Tuning a nanobody against a DinB family protein

The surface this nanobody covers is a largely hydrophobic patch on a DinB family protein from Cyclobacteriaceae, where aromatic side chains on a helix lie beside a leucine-rich loop. Every structure and effect described here comes from prediction, with nothing measured.

Target sequence: MNLQNKENWIEKMETLVEEQLETSTKIFQNLAEEALIFSDSGNWSITACLDHLNSYAAFYLPRIKKVLESSKSEKDTSSIRLSWIGSYFINMMKPVENGKKFKAIKKHYPNVQNAAPYQIVAEFIDYLEEIQEILLKARGKDLNKGSISSSISSLVLLRPCDAIEFLLVHNQRHVIQAKYQLKAYQDLHPKKKEN

Starting nanobody: QVQLVESGGGSVQAGGSLRLSCAASGSISSIATVGWFRQAPGKEREGVAALFTIFGPTYYADSVKGRFTVSLDNAKNTVYLQMNSLKPEDTALYYCAAAVKSNIDPFDPSDYDYWGQGTQVTVSA

Numbering runs sequentially along each chain, without an antibody scheme. At the start, the binder's CDR2 meets the target helix at W84, I85, Y88 and F89, while CDR3 reaches W84 and the target loop from L155 to R159. Each mutant is built on and compared with the template, the best design so far. All replacements are in the binder.

What do T53S and Y59D do to predicted affinity?

Result: They lower it. Y59 lies against target W84 and hydrogen-bonds to its backbone, while T53 has no steady contact. The mutant cannot be placed reliably. Losing the tyrosine ring may matter, but neither replacement is isolated.

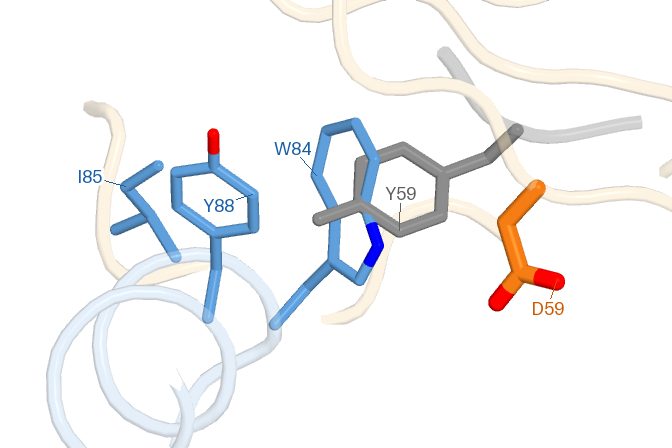
Y59D near target W84, I85 and Y88, with the old side chain gray, the new one orange and target residues blue. Here and below, any dashes link polar atoms that lie close in one sampled model; the text goes by what most predictions agree on, which may be fewer bonds.

Would P57F with S102M impair predicted recognition of the target?

Result: Yes. P57 touches target Y88, and S102 hydrogen-bonds to the backbone of target L155 and L157. The mutant's position is uncertain. Methionine lacks serine's hydroxyl, which is one possible cause.

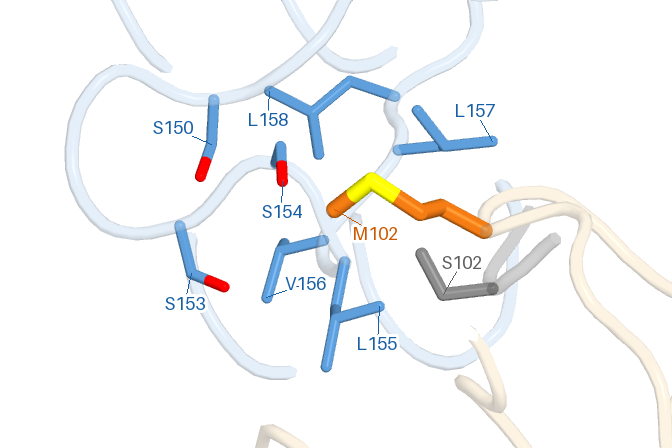
S102M overlaid on the template's pose, near target L155 and L157.

Do F55L and N103R hurt or help modelled binding?

Result: They hurt, and no dependable complex emerges. F55 rests on target F89 and I152, while N103 touches target L157 and hydrogen-bonds to S147 and R159. Arginine might be repelled by R159, though the smaller leucine could also contribute.

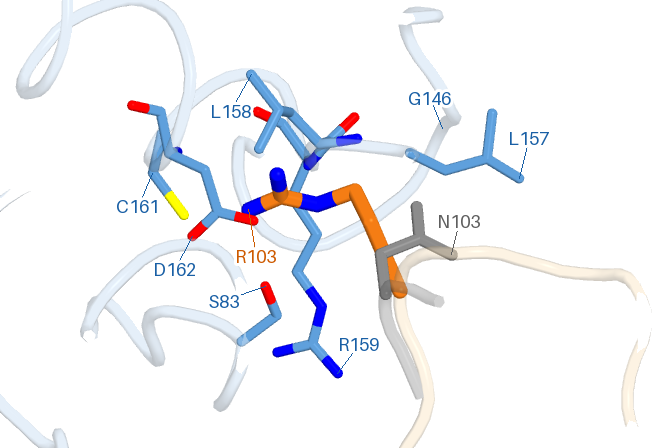
N103R overlaid on the template's pose, near target L157 and R159.

Is the S29G, A32M mutant a better predicted binder than the template?

Result: No, it is worse. In CDR1, S29 grazes target L155 and A32 sits against it. With the mutant's placement unresolved, crowding by methionine and loosening by glycine are both guesses.

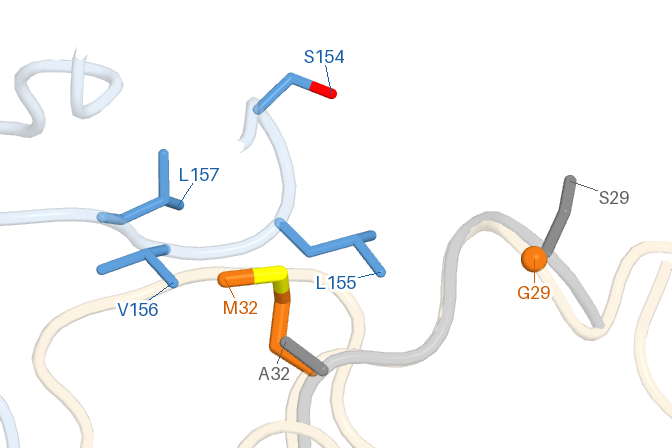
S29G and A32M overlaid on the template's pose, near target L155.

How do K101F and S102K change computed affinity?

Result: It falls, with no convincing binding position. K101 leans on target L157, beside the hydrogen bonds from S102. Both mutants lacking this serine fare worse, suggesting that it matters, though each carries a second replacement.

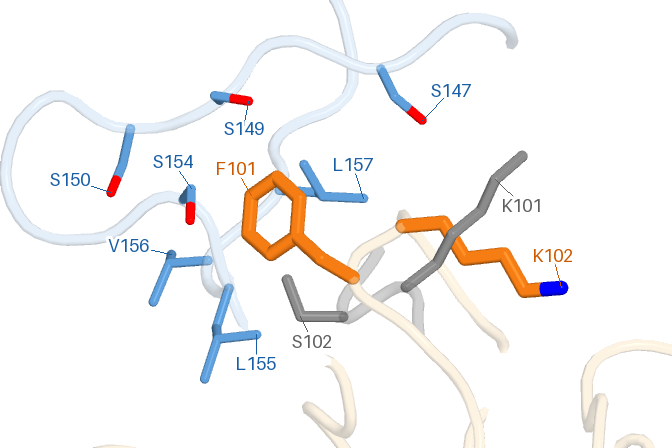
K101F and S102K overlaid on the template's pose, near target L155 to L157.

Would P106E with F107I impair modelled recognition?

Result: No, it holds steady. Both original residues touch target W84, and E106 still does, while I107 has no lasting contact. Binder T33 gains contact with W84 and Y59 loses its hydrogen bond there, among other shifts that may cancel out. The template stays.

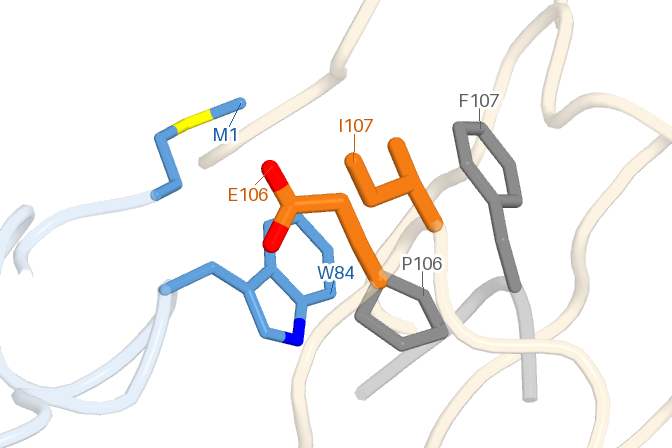
P106E and F107I near target M1 and W84.

Does T53R hurt or help predicted binding?

Result: It hurts, leaving the complex uncertain. T53 has no steady target contact, so lost contacts do not explain this. Threonine may support the shape of CDR2.

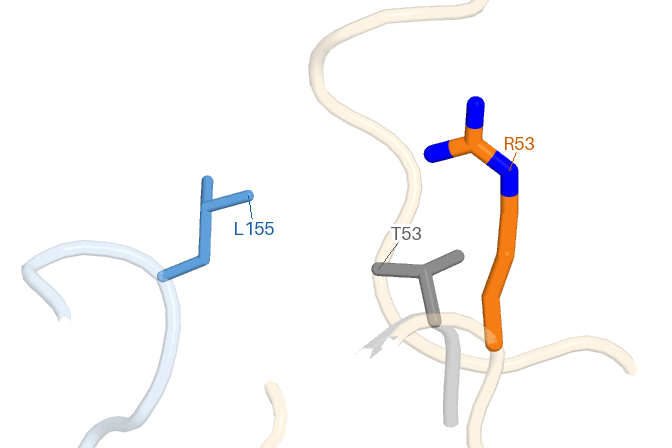
T53R near target L155.

Is the P57K mutant expected to bind better than the template?

Result: No, worse. Proline lies against target Y88, and the lysine mutant has no reliable placement. A flexible, charged side chain may suit this aromatic surface poorly.

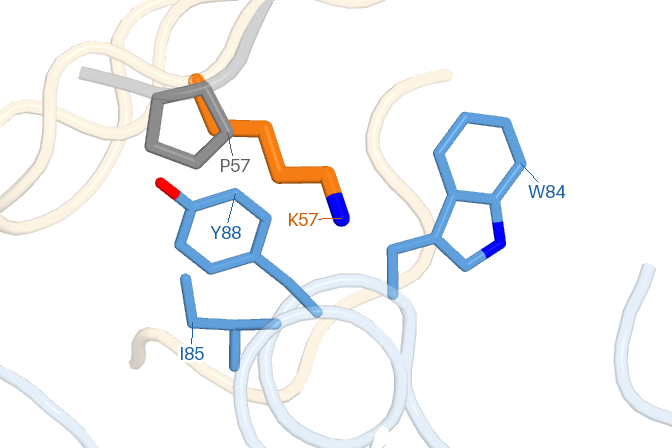
P57K overlaid on the template's pose, near target W84, I85 and Y88.

What do S29F and N103S do to modelled affinity?

Result: They reduce it, and the binding position is unresolved. Phenylalanine adds bulk where S29 brushes target L155, and serine may be too short for N103's hydrogen bond to target S147. Either could be responsible.

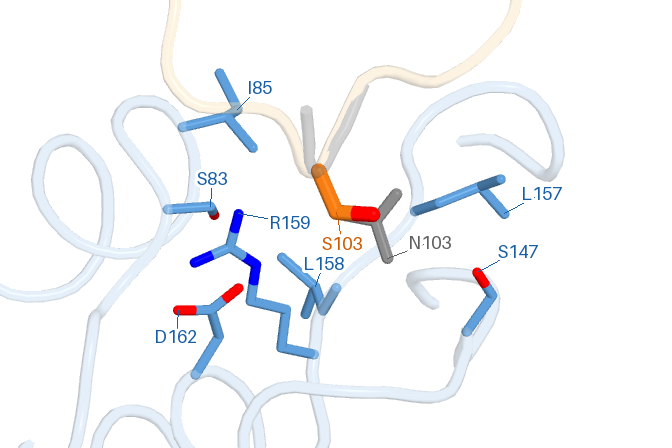
N103S near target S147, L157 and R159.

Would G56E with I104H impair computed recognition?

Result: No, it improves, and this becomes the template. I104 only skims target W84 and R159, whereas H104 fits against S83 and R159 and hydrogen-bonds to the latter. Position 56 has no steady contact before or after. The binder shifts, and N103 trades its contacts with target S147 and L157 for a backbone hydrogen bond to W84. The contacts point toward histidine, but the pair leaves credit unsettled.

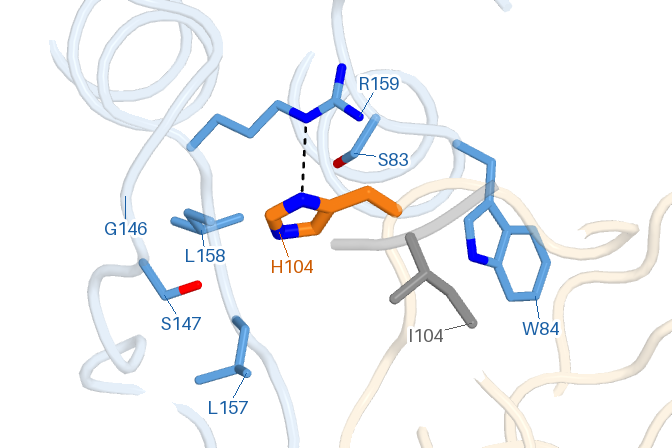
I104H near target S83, W84 and R159.

Does F55M hurt or help expected binding?

Result: Neither. Methionine keeps the contact with target F89 and exchanges I152 for M92, plausibly an even hydrophobic trade. H104 loses its hydrogen bond to target R159. The template is unchanged.

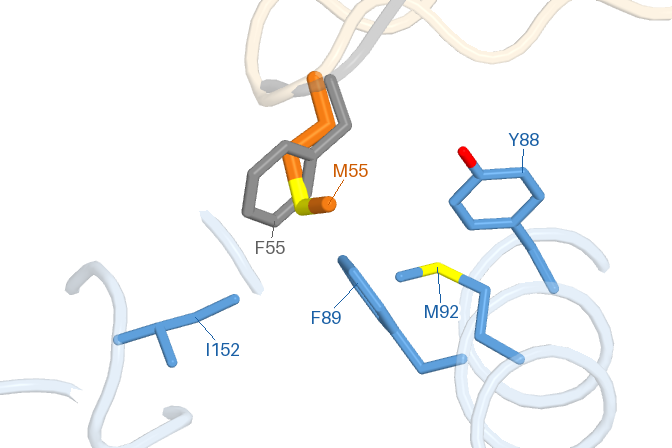
F55M near target F89, M92 and I152.

Is the F52L mutant a better modelled binder than the template?

Result: Yes, and it is carried forward. Phenylalanine touches target W84, I85 and V156, while leucine keeps only the last two, and H104's hydrogen bond to target R159 disappears. The contacts do not explain the gain, though a smaller side chain may seat more easily.

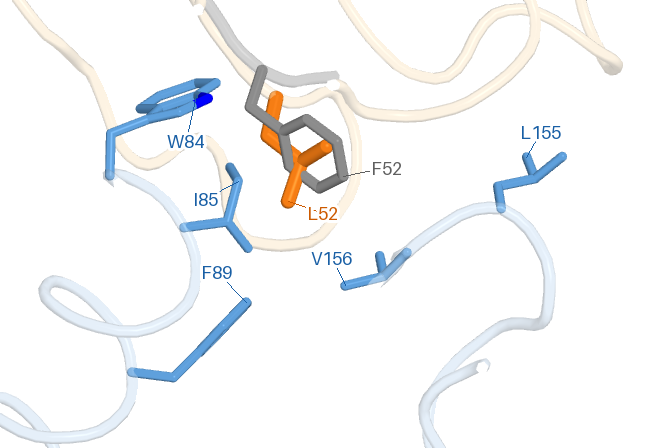
F52L near target W84, I85 and V156.

What happens to predicted affinity with F55Y and Y59E?

Result: It drops sharply, with no trustworthy complex. Tyrosine adds a hydroxyl where F55 meets hydrophobic target F89 and I152. Glutamate removes Y59, which here touches target W84 and hydrogen-bonds to the backbone of M1. Both mutants with an acid at 59 lose ground, though neither isolates it.

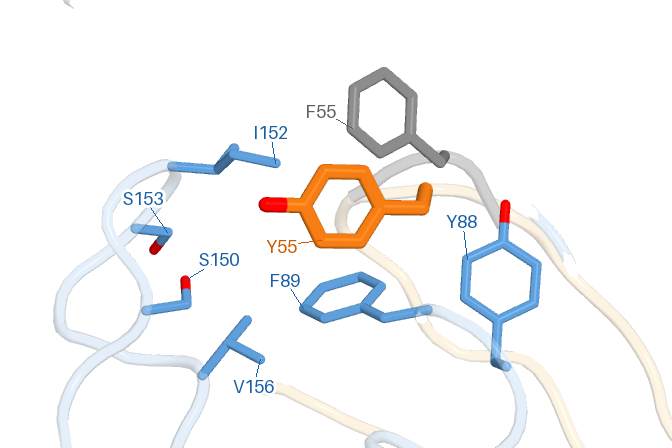
F55Y near target Y88, F89 and I152.

Would P57F alone impair predicted recognition?

Result: No, it improves, giving a new template. Proline reaches only target Y88, but phenylalanine spans Y88, F89 and M92, probably covering more hydrophobic surface. Binder T58 and H104 gain backbone hydrogen bonds to target Y88 and W84, respectively. This casts suspicion on S102M in the earlier pairing, although that template differed.

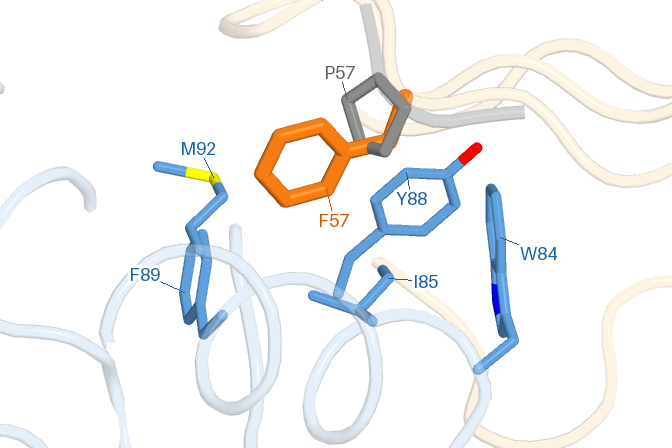
P57F near target Y88, F89 and M92.

Does the reversal H104I hurt or help computed binding?

Result: It hurts greatly. H104 now nestles among target S83, L157, L158 and R159, hydrogen-bonding to S147 and, backbone to backbone, to W84. With isoleucine, whose side chain cannot hydrogen-bond, the binder has no reliable placement. This single replacement shows how much the template depends on histidine.

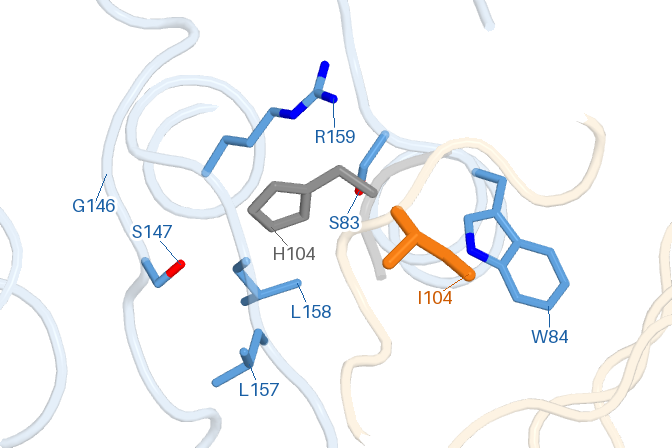
H104I near target S83, W84, S147 and R159.

On this template, is the F55M mutant predicted to bind better?

Result: No, about equally, and it is not kept. Methionine retains target F89 and I152 and adds M92, while binder L52 gains contact with target V156. Either hydrophobic side chain seems to serve at 55.

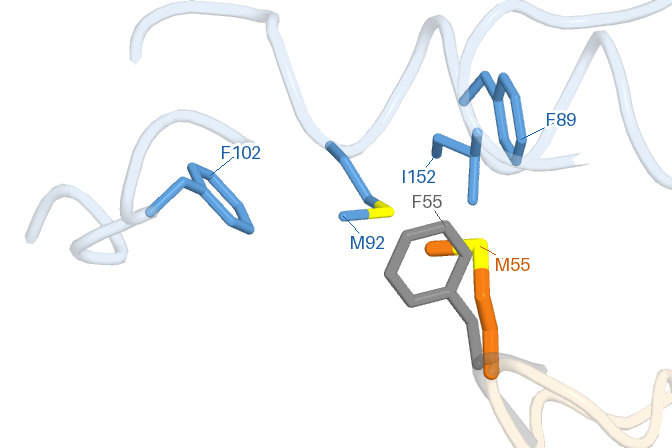
F55M near target F89, M92 and I152.

What does F55M together with N103P do to predicted affinity?

Result: It rises, and both are kept. M55 meets target Y88, F89 and M92, giving up I152, while P103 preserves the backbone hydrogen bond to target W84. Binder F57 moves from target F89 and M92 toward W84, T58 loses its bond to Y88, and H104 gains one to the backbone of G146. Since F55M alone is neutral, proline probably makes the difference, perhaps by stiffening CDR3, though it may need M55.

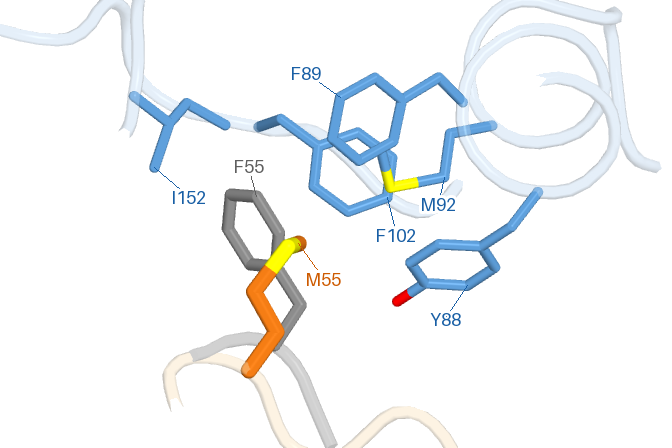
F55M near target Y88, F89 and M92.

This mutant is the best overall, carrying F52L, F55M, G56E, P57F, N103P and I104H. Its modelled interface is confident, and it is predicted to bind far better than the starting nanobody.

Final nanobody: QVQLVESGGGSVQAGGSLRLSCAASGSISSIATVGWFRQAPGKEREGVAALLTIMEFTYYADSVKGRFTVSLDNAKNTVYLQMNSLKPEDTALYYCAAAVKSPHDPFDPSDYDYWGQGTQVTVSA

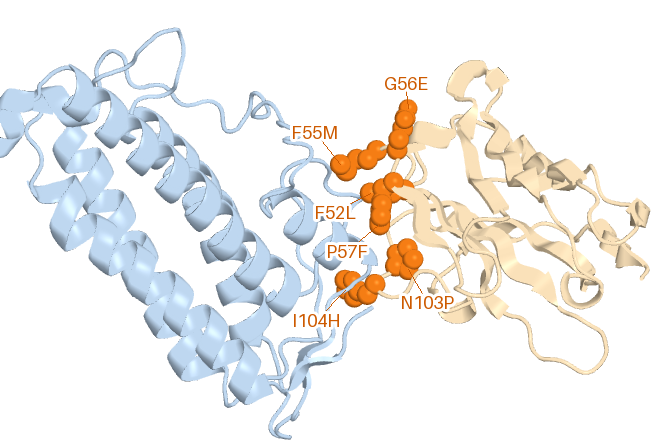
The final complex, with the target pale blue, the binder pale orange and side chains that differ from the start as orange spheres.

Against this target, the predictions favor hydrophobic side chains along the helix and hydrogen bonds along the loop. In the binder's CDR2, that means leucine at 52 against target I85 and V156, methionine or phenylalanine at 55 against F89, and phenylalanine at 57 against Y88 and W84. In CDR3, they favor histidine at 104, reaching target S147 and G146, with proline at 103 alongside M55. Binder Y59 on target W84 and S102 on the loop backbone look worth keeping, though both are only ever replaced in pairs.

The clearest things to avoid are arginine at 53, lysine at 57 and isoleucine at 104. Acids at 59, long side chains at 102 and added bulk at 29 or 32 also accompany weaker predicted binding, but always with a second replacement that may share the blame.